# Minibinder variants against a predicted Halobacteriales antitoxin

The binder covers a mostly helical surface on a predicted antitoxin from Halobacteriales, a protein with a helix-turn-helix domain. Phenylalanine and leucine side chains form a hydrophobic patch there, bordered by glutamates and a few basic residues.

Target sequence: MIDVQENIDLLRKSGRFDTEEEFLEEAFRALLEKRPELRVELAVEQYKTGDVSLNRAAELAGYSPEEFKEILQDRGVGRNIGFLDEDERESRLEGLE

Starting sequence of the 66-residue minibinder: PPWARMAATVARILMRMGPRYRRLGRRVQRASRVARRSRSPRRRASALIEMGLSLLAVAELPPNDQ

In silico complex, binder last:
Amino acid sequence: MIDVQENIDLLRKSGRFDTEEEFLEEAFRALLEKRPELRVELAVEQYKTGDVSLNRAAELAGYSPEEFKEILQDRGVGRNIGFLDEDERESRLEGLE
Amino acid sequence: PPWARMAATVARILMRMGPRYRRLGRRVQRASRVARRSRSPRRRASALIEMGLSLLAVAELPPNDQ
């Protein structure tokens, strides 16, 4: 088990950050450097929550937009999760008619 | 804050990845809530440190953890 308190003490001694927010930002960066497979998972979640566009999510994950669409389908993250996507808008409009 | 969405997103991912990851994800989620809602500068600072330490602990877990 890693002693996380010893890790923070080492980082402070290195002078790598001045504030707790900077430490947190460095921790995010270190995580994604150590675990690059999480970049794909992160991109998928950011797309689901509307934080990034499809094209931006694909870029963050390291895929083309077409490849990223396949990743979304494989995970059950359809286009119906992307906020006001066209399929959901069409269903609503049909319901009004 | 700029870190809040990332913390929430990472916590959700970790909670799907198995027991050790789920425990750390819950720590991130709870610490993020404290850091966002606390009026105490000391508690906010402590929560930010706890989040960072939890993320570093994830980085040190085996890559194939189930």

Binder helices 1 and 3 supply most of the interface, meeting target residues such as F23, L24, F28, L31 and L42. Every structure and binding outcome here is a prediction, with no affinity measurement behind it. Each mutant is made from and compared with the parent sequence, meaning the best design up to that point.

## 1. V10M

In binder helix 1, V10 rests against the target's F28. Replacing it with methionine gives a predicted gain, and the mutation is carried forward. M10 keeps F28 and also reaches target L31 and L42, so the longer, flexible side chain probably fills hydrophobic space that valine leaves open. Elsewhere, binder R5 settles against target D51, and binder L48 against target E21.

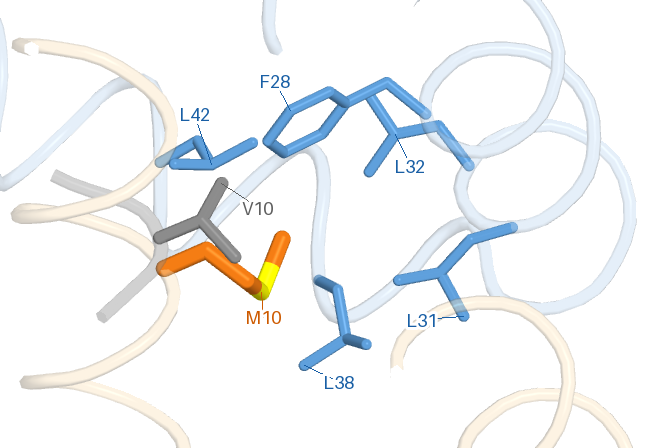
V10M, with the old side chain in gray, the new one in orange, and target F28, L31, L32, L38 and L42 in blue. These views use one predicted model apiece and draw its polar contacts as dashes; the discussion ignores those that don't recur across predictions.

## 2. I49V and E60F

Both positions lie in binder helix 3, where I49 touches target V4, I8, E20 and F23, and E60 forms a salt bridge with target K34. The double mutant scores level with the parent sequence and is not kept. V49 retains only I8 and E20, while F60 lies against K34 without a charge pair. The ring may compensate by covering the lysine's hydrocarbon stem, or the lost contacts may simply matter little.

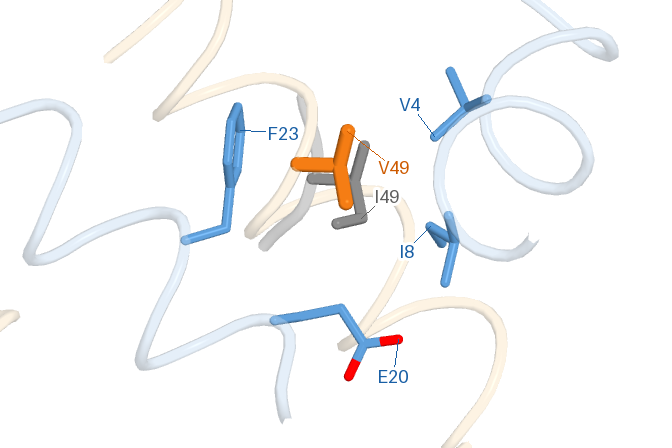
I49V beside target V4, I8, E20 and F23.

## 3. L61M

L61, in the loop after binder helix 3, makes a backbone hydrogen bond to target R35. Methionine here leaves predicted binding about the same, so the parent sequence stands. M61 only grazes R35, and the salt bridge from binder E60 to target K34 disappears. These polar links seem to contribute little, perhaps because water competes for them.

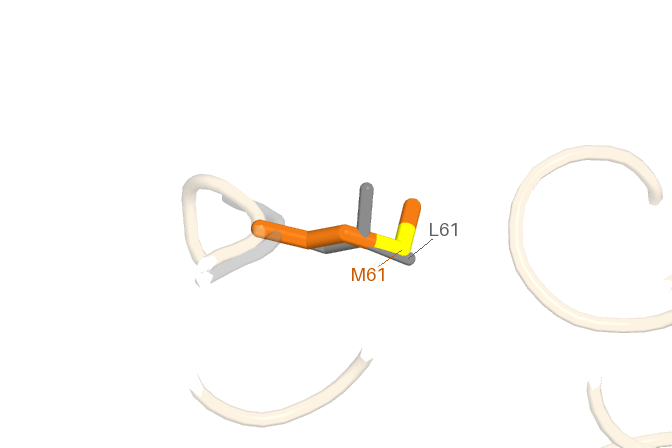
L61M, with no target residue near enough to be drawn.

## 4. I49A

This mutation cuts binder I49, which contacts target V4, I8, E20 and F23, back to a methyl group. The result is neither a predicted gain nor a loss, and isoleucine stays. A49 touches only I8. Although isoleucine looks well connected in the model, its bulk appears to be dispensable.

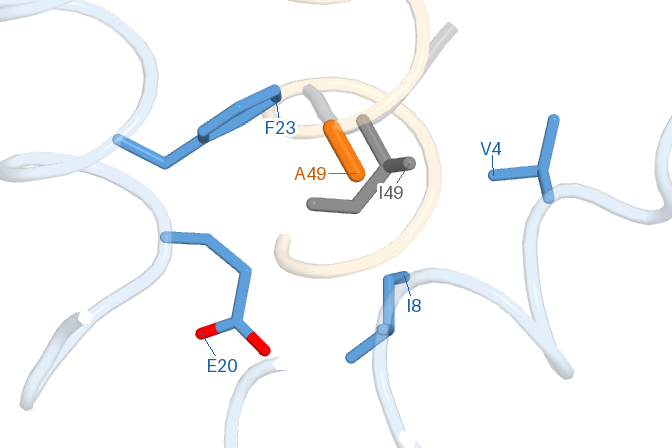
I49A with target V4, I8, E20 and F23.

## 5. A7F and L61D

A7 in binder helix 1 lightly brushes target F28, and the backbone of loop residue L61 hydrogen bonds to target R35. With phenylalanine and aspartate in their places, the mutant is a poorer predicted binder and is set aside.

F7 presses against target L24 and F28, D61 hardly reaches R35, and binder V58 loses its own backbone hydrogen bond to R35. The large ring may crowd the interface, or aspartate may unsettle the end of helix 3. Neither mutation is tested alone, so the loss cannot be assigned to either.

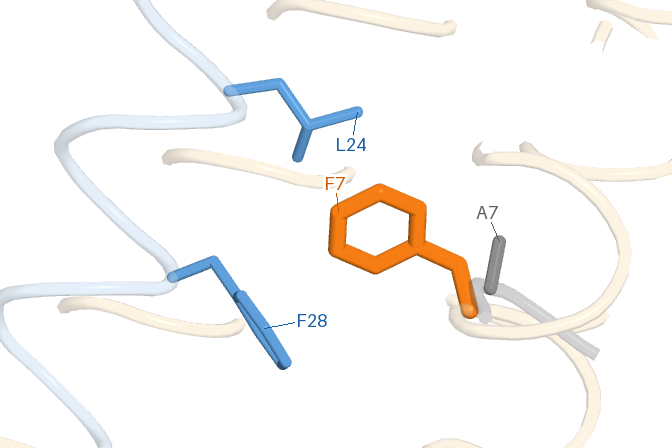
A7F next to target L24 and F28.

## 6. M6P

M6, early in binder helix 1, lies against target F28 and L42. The proline mutant scores above the parent sequence and takes its place. P6 keeps F28 but gives up L42, and packing also lapses between binder R5 and target D51 and between binder L55 and target A27.

The contacts do not explain the gain. Proline usually disrupts helices but is easier to accommodate near their start, and its compact, rigid ring may suit the space beside F28.

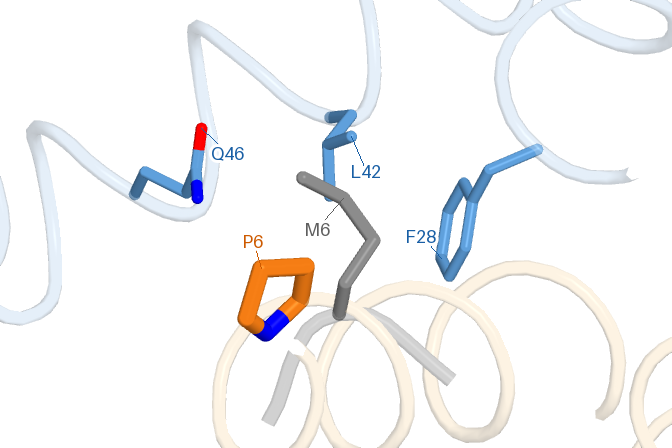
M6P with target F28, L42 and Q46.

## 7. I49M

In the current parent sequence, I49 of binder helix 3 touches target I8 and E20. Changing it to methionine makes no appreciable difference to the prediction, and the mutation is not retained. M49 keeps E20 and trades I8 for target F23. Together with the valine and alanine results, this suggests a site that accepts nonpolar side chains of various shapes.

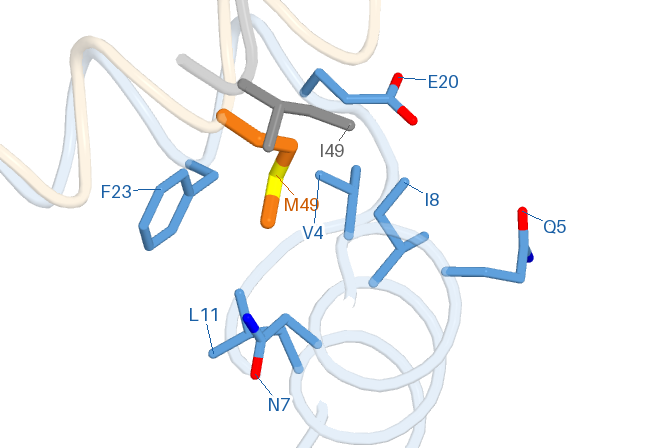
I49M among target V4, Q5, N7, I8, L11, E20 and F23.

## 8. I13V

Binder I13 sits in helix 1 against target E41, L42 and E45. Shortening it to valine brings a predicted loss, so isoleucine remains. V13 touches the same residues, and binder L55 regains target A27, which leaves no obvious cause among the contacts. Valine is one carbon smaller and may fit less snugly against L42 and the glutamate stems, at least in this parent sequence.

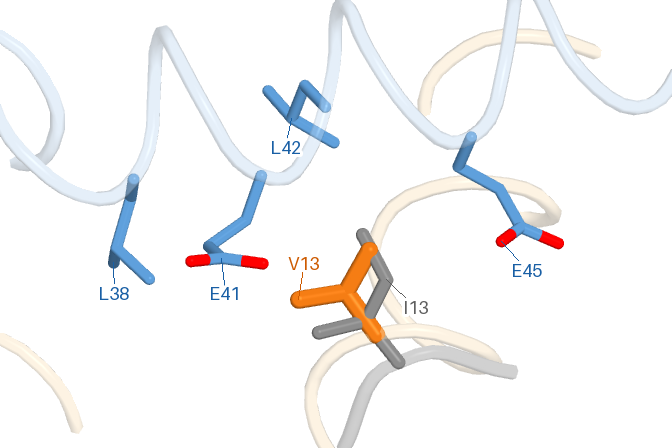
I13V facing target L38, E41, L42 and E45.

## 9. I13V and E60D

This mutant shortens both binder I13, which meets target E41, L42 and E45, and binder E60, the salt bridge partner of target K34. It scores below the parent sequence, and neither mutation is kept.

V13 holds the same neighbors and D60 preserves the bridge. Binder L55 again picks up target A27, while binder R16 comes near the like-charged target K48. Since I13V alone gives a loss in this background, it is the simplest explanation, though the effect of E60D is not isolated.

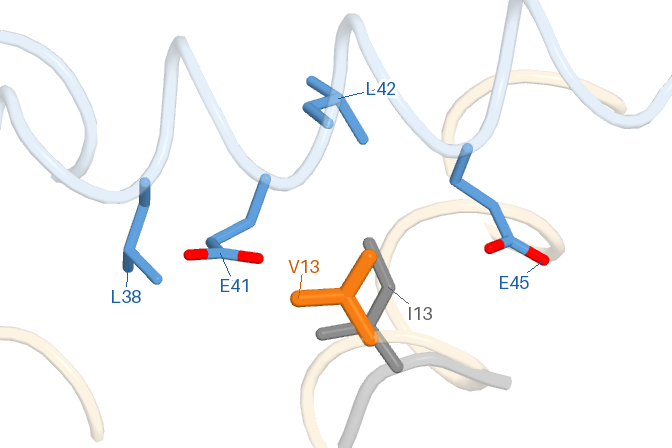
I13V in the double mutant, with target L38, E41, L42 and E45.

## 10. T9A and Y21H

T9 in binder helix 1 contacts target L42 and E45, while Y21 in helix 2 leans on target R35 and hydrogen bonds to it. The double mutant is a better predicted binder and becomes the parent sequence.

A9 touches only E45, and H21 keeps the hydrogen bond without the packing. Binder R5, R12 and L55 gain packing with target D51, E45 and A27, respectively. Binder M17 leaves target L38, and binder E60 loses its bridge to target K34. Alanine favors helices more than threonine does and may let helix 1 seat more closely, but the gain could come from either mutation or both.

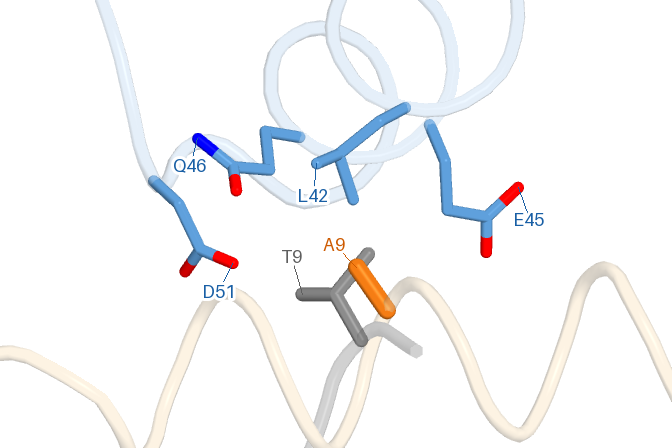
T9A with target L42, E45, Q46 and D51.

## 11. I13V

Binder I13 still contacts target E41, L42 and E45, now with A9 one helical turn away. In this background the valine mutant scores about even with the parent sequence, which is unchanged. V13 keeps the glutamates but loses L42, and binder E60 again pairs with target K34.

The cost of valine thus seems to depend on the surrounding sequence. T9A and Y21H may shift the binder enough that the extra carbon matters less.

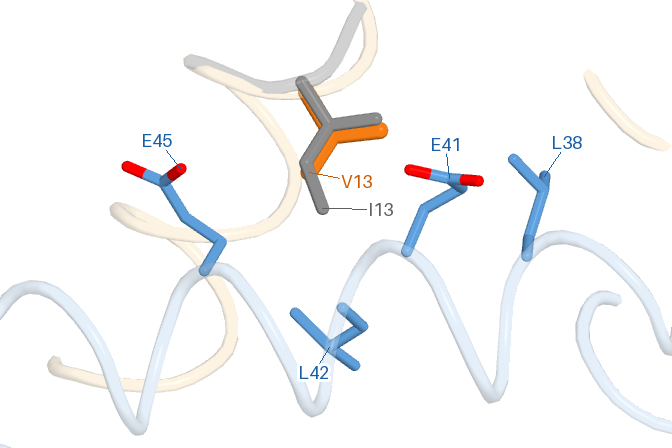
I13V alongside target L38, E41, L42 and E45.

## 12. A45T

A45 in binder helix 3 touches target E20. Predicted binding holds steady with threonine, and the mutation is not carried forward. T45 meets the same glutamate and adds no partner, suggesting that there is room for a slightly larger, polar side chain but little to gain from one.

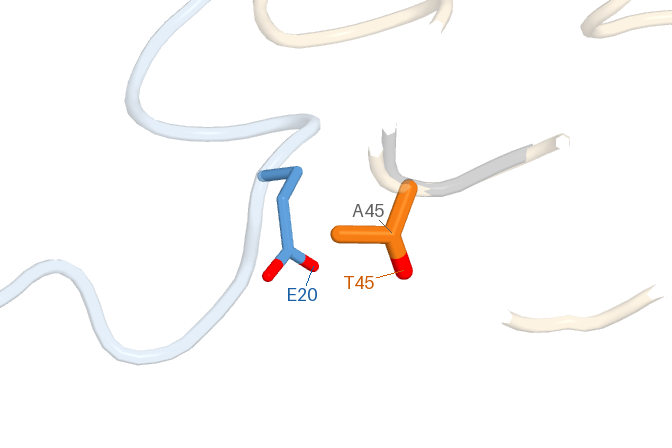
A45T near target E20, with the old binder superimposed on the new pose.

## 13. R42S

Binder R42, also in helix 3, has no consistent contact with the target. The serine mutant is an equivalent predicted binder, so arginine stays. S42 likewise finds no stable partner, although binder L53 now touches target I8. The length and charge of this side chain probably matter little because it lies outside the contact surface.

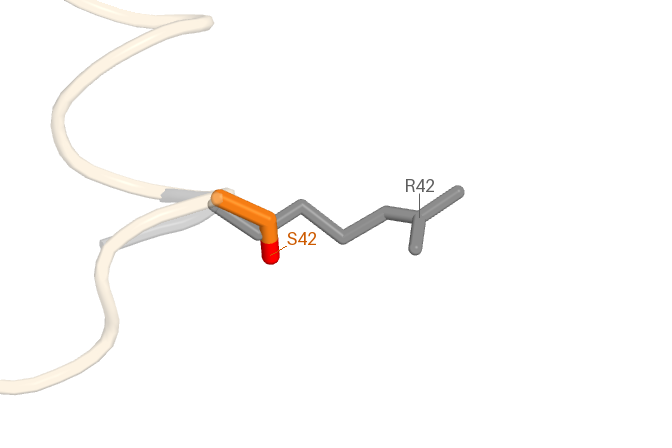
R42S, with the old binder overlaid on the new pose and no target residue close enough to show.

## 14. R42H and A45N

Of these helix 3 residues, binder R42 makes no lasting target contact and binder A45 rests on target E20. Mutating them together produces no clear predicted change, and the parent sequence is retained.

H42 remains unengaged and N45 stays on E20. Target E21 gains a salt bridge with binder R44 while losing its contact with binder L48. Those changes may offset each other, or both may be minor.

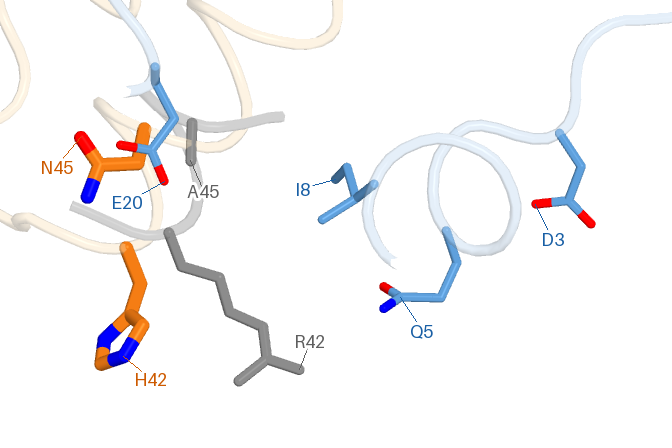
A45N and R42H with target D3, Q5, I8 and E20.

## 15. L48M

L48 in binder helix 3 lies along target E20 and E21. With methionine, the design scores on a par with the parent sequence, and leucine is kept. M48 covers the same glutamates, as might be expected of a similarly sized nonpolar residue. Binder W3 loses its hydrogen bond to target E21 and binder M10 loses target F28, without an evident net cost.

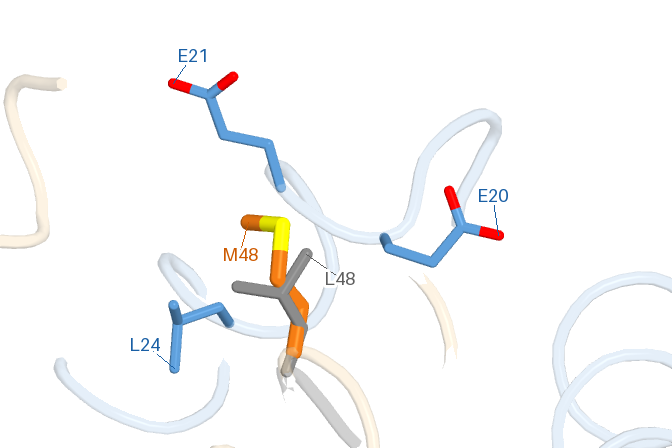
L48M beside target E20, E21 and L24.

## 16. P6H

P6 in binder helix 1 sits against target F28. Histidine at this position gives a predicted loss, so proline remains. H6 still touches F28, but the neighboring binder A7 no longer does. The larger, more polar ring may hold this part of the helix away from the hydrophobic patch. A preference for a compact, rigid residue would fit proline scoring above both methionine and histidine.

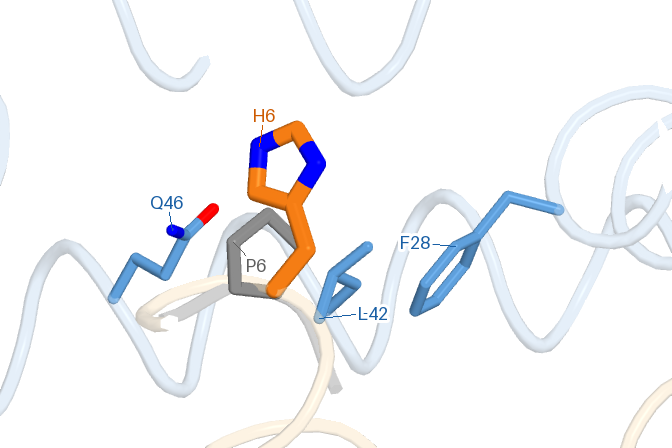
P6H with target F28, L42 and Q46.

## The best design

The best design overall is mutant 10, which carries M6P, T9A, V10M and Y21H. It is a far better predicted binder than the starting design, and its interface is modelled with confidence.

Final sequence: PPWARPAAAMARILMRMGPRHRRLGRRVQRASRVARRSRSPRRRASALIEMGLSLLAVAELPPNDQ

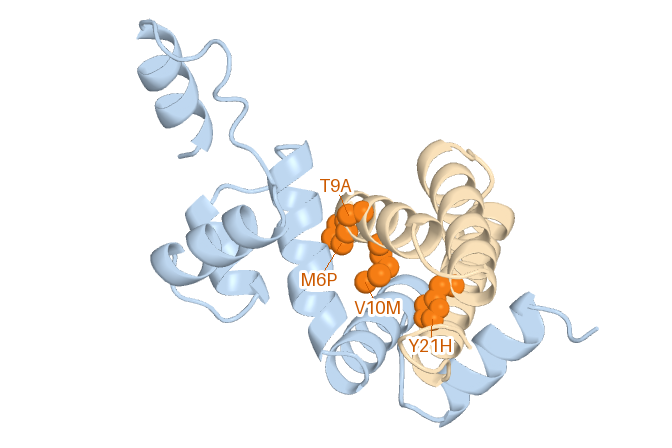
The whole final complex, with the target in pale blue, the binder in pale orange, and the side chains that differ from the start as orange spheres.

## What this target wants from a binder

The predictions favor close nonpolar coverage of target F28, L31 and L42 by binder helix 1. That means a long, flexible methionine at position 10 and a compact proline at 6. Isoleucine is the safer choice at 13, where valine is poorer or equal depending on the background. Alanine at 9 is favored in combination with histidine at 21, which hydrogen bonds to target R35.

In the final model, hydrophobic binder residues W3, M51, L53, L55, L56, V58 and A59 cover the stretch formed by target F23, L24, A27, F28 and L31. Binder R5 pairs with target D51, and binder R12 and R16 with target E45. None of these positions is varied, so their importance is inferred from structure alone.

Binder positions 42, 45, 48 and 49 tolerate the substitutions tried without a predicted gain, and the salt bridge from position 60 appears optional. The predictions argue against histidine at 6 and against combining phenylalanine at 7 with aspartate at 61. Overall, they favor side chains that fit the hydrophobic patch closely, whether that takes a longer residue or a shorter one.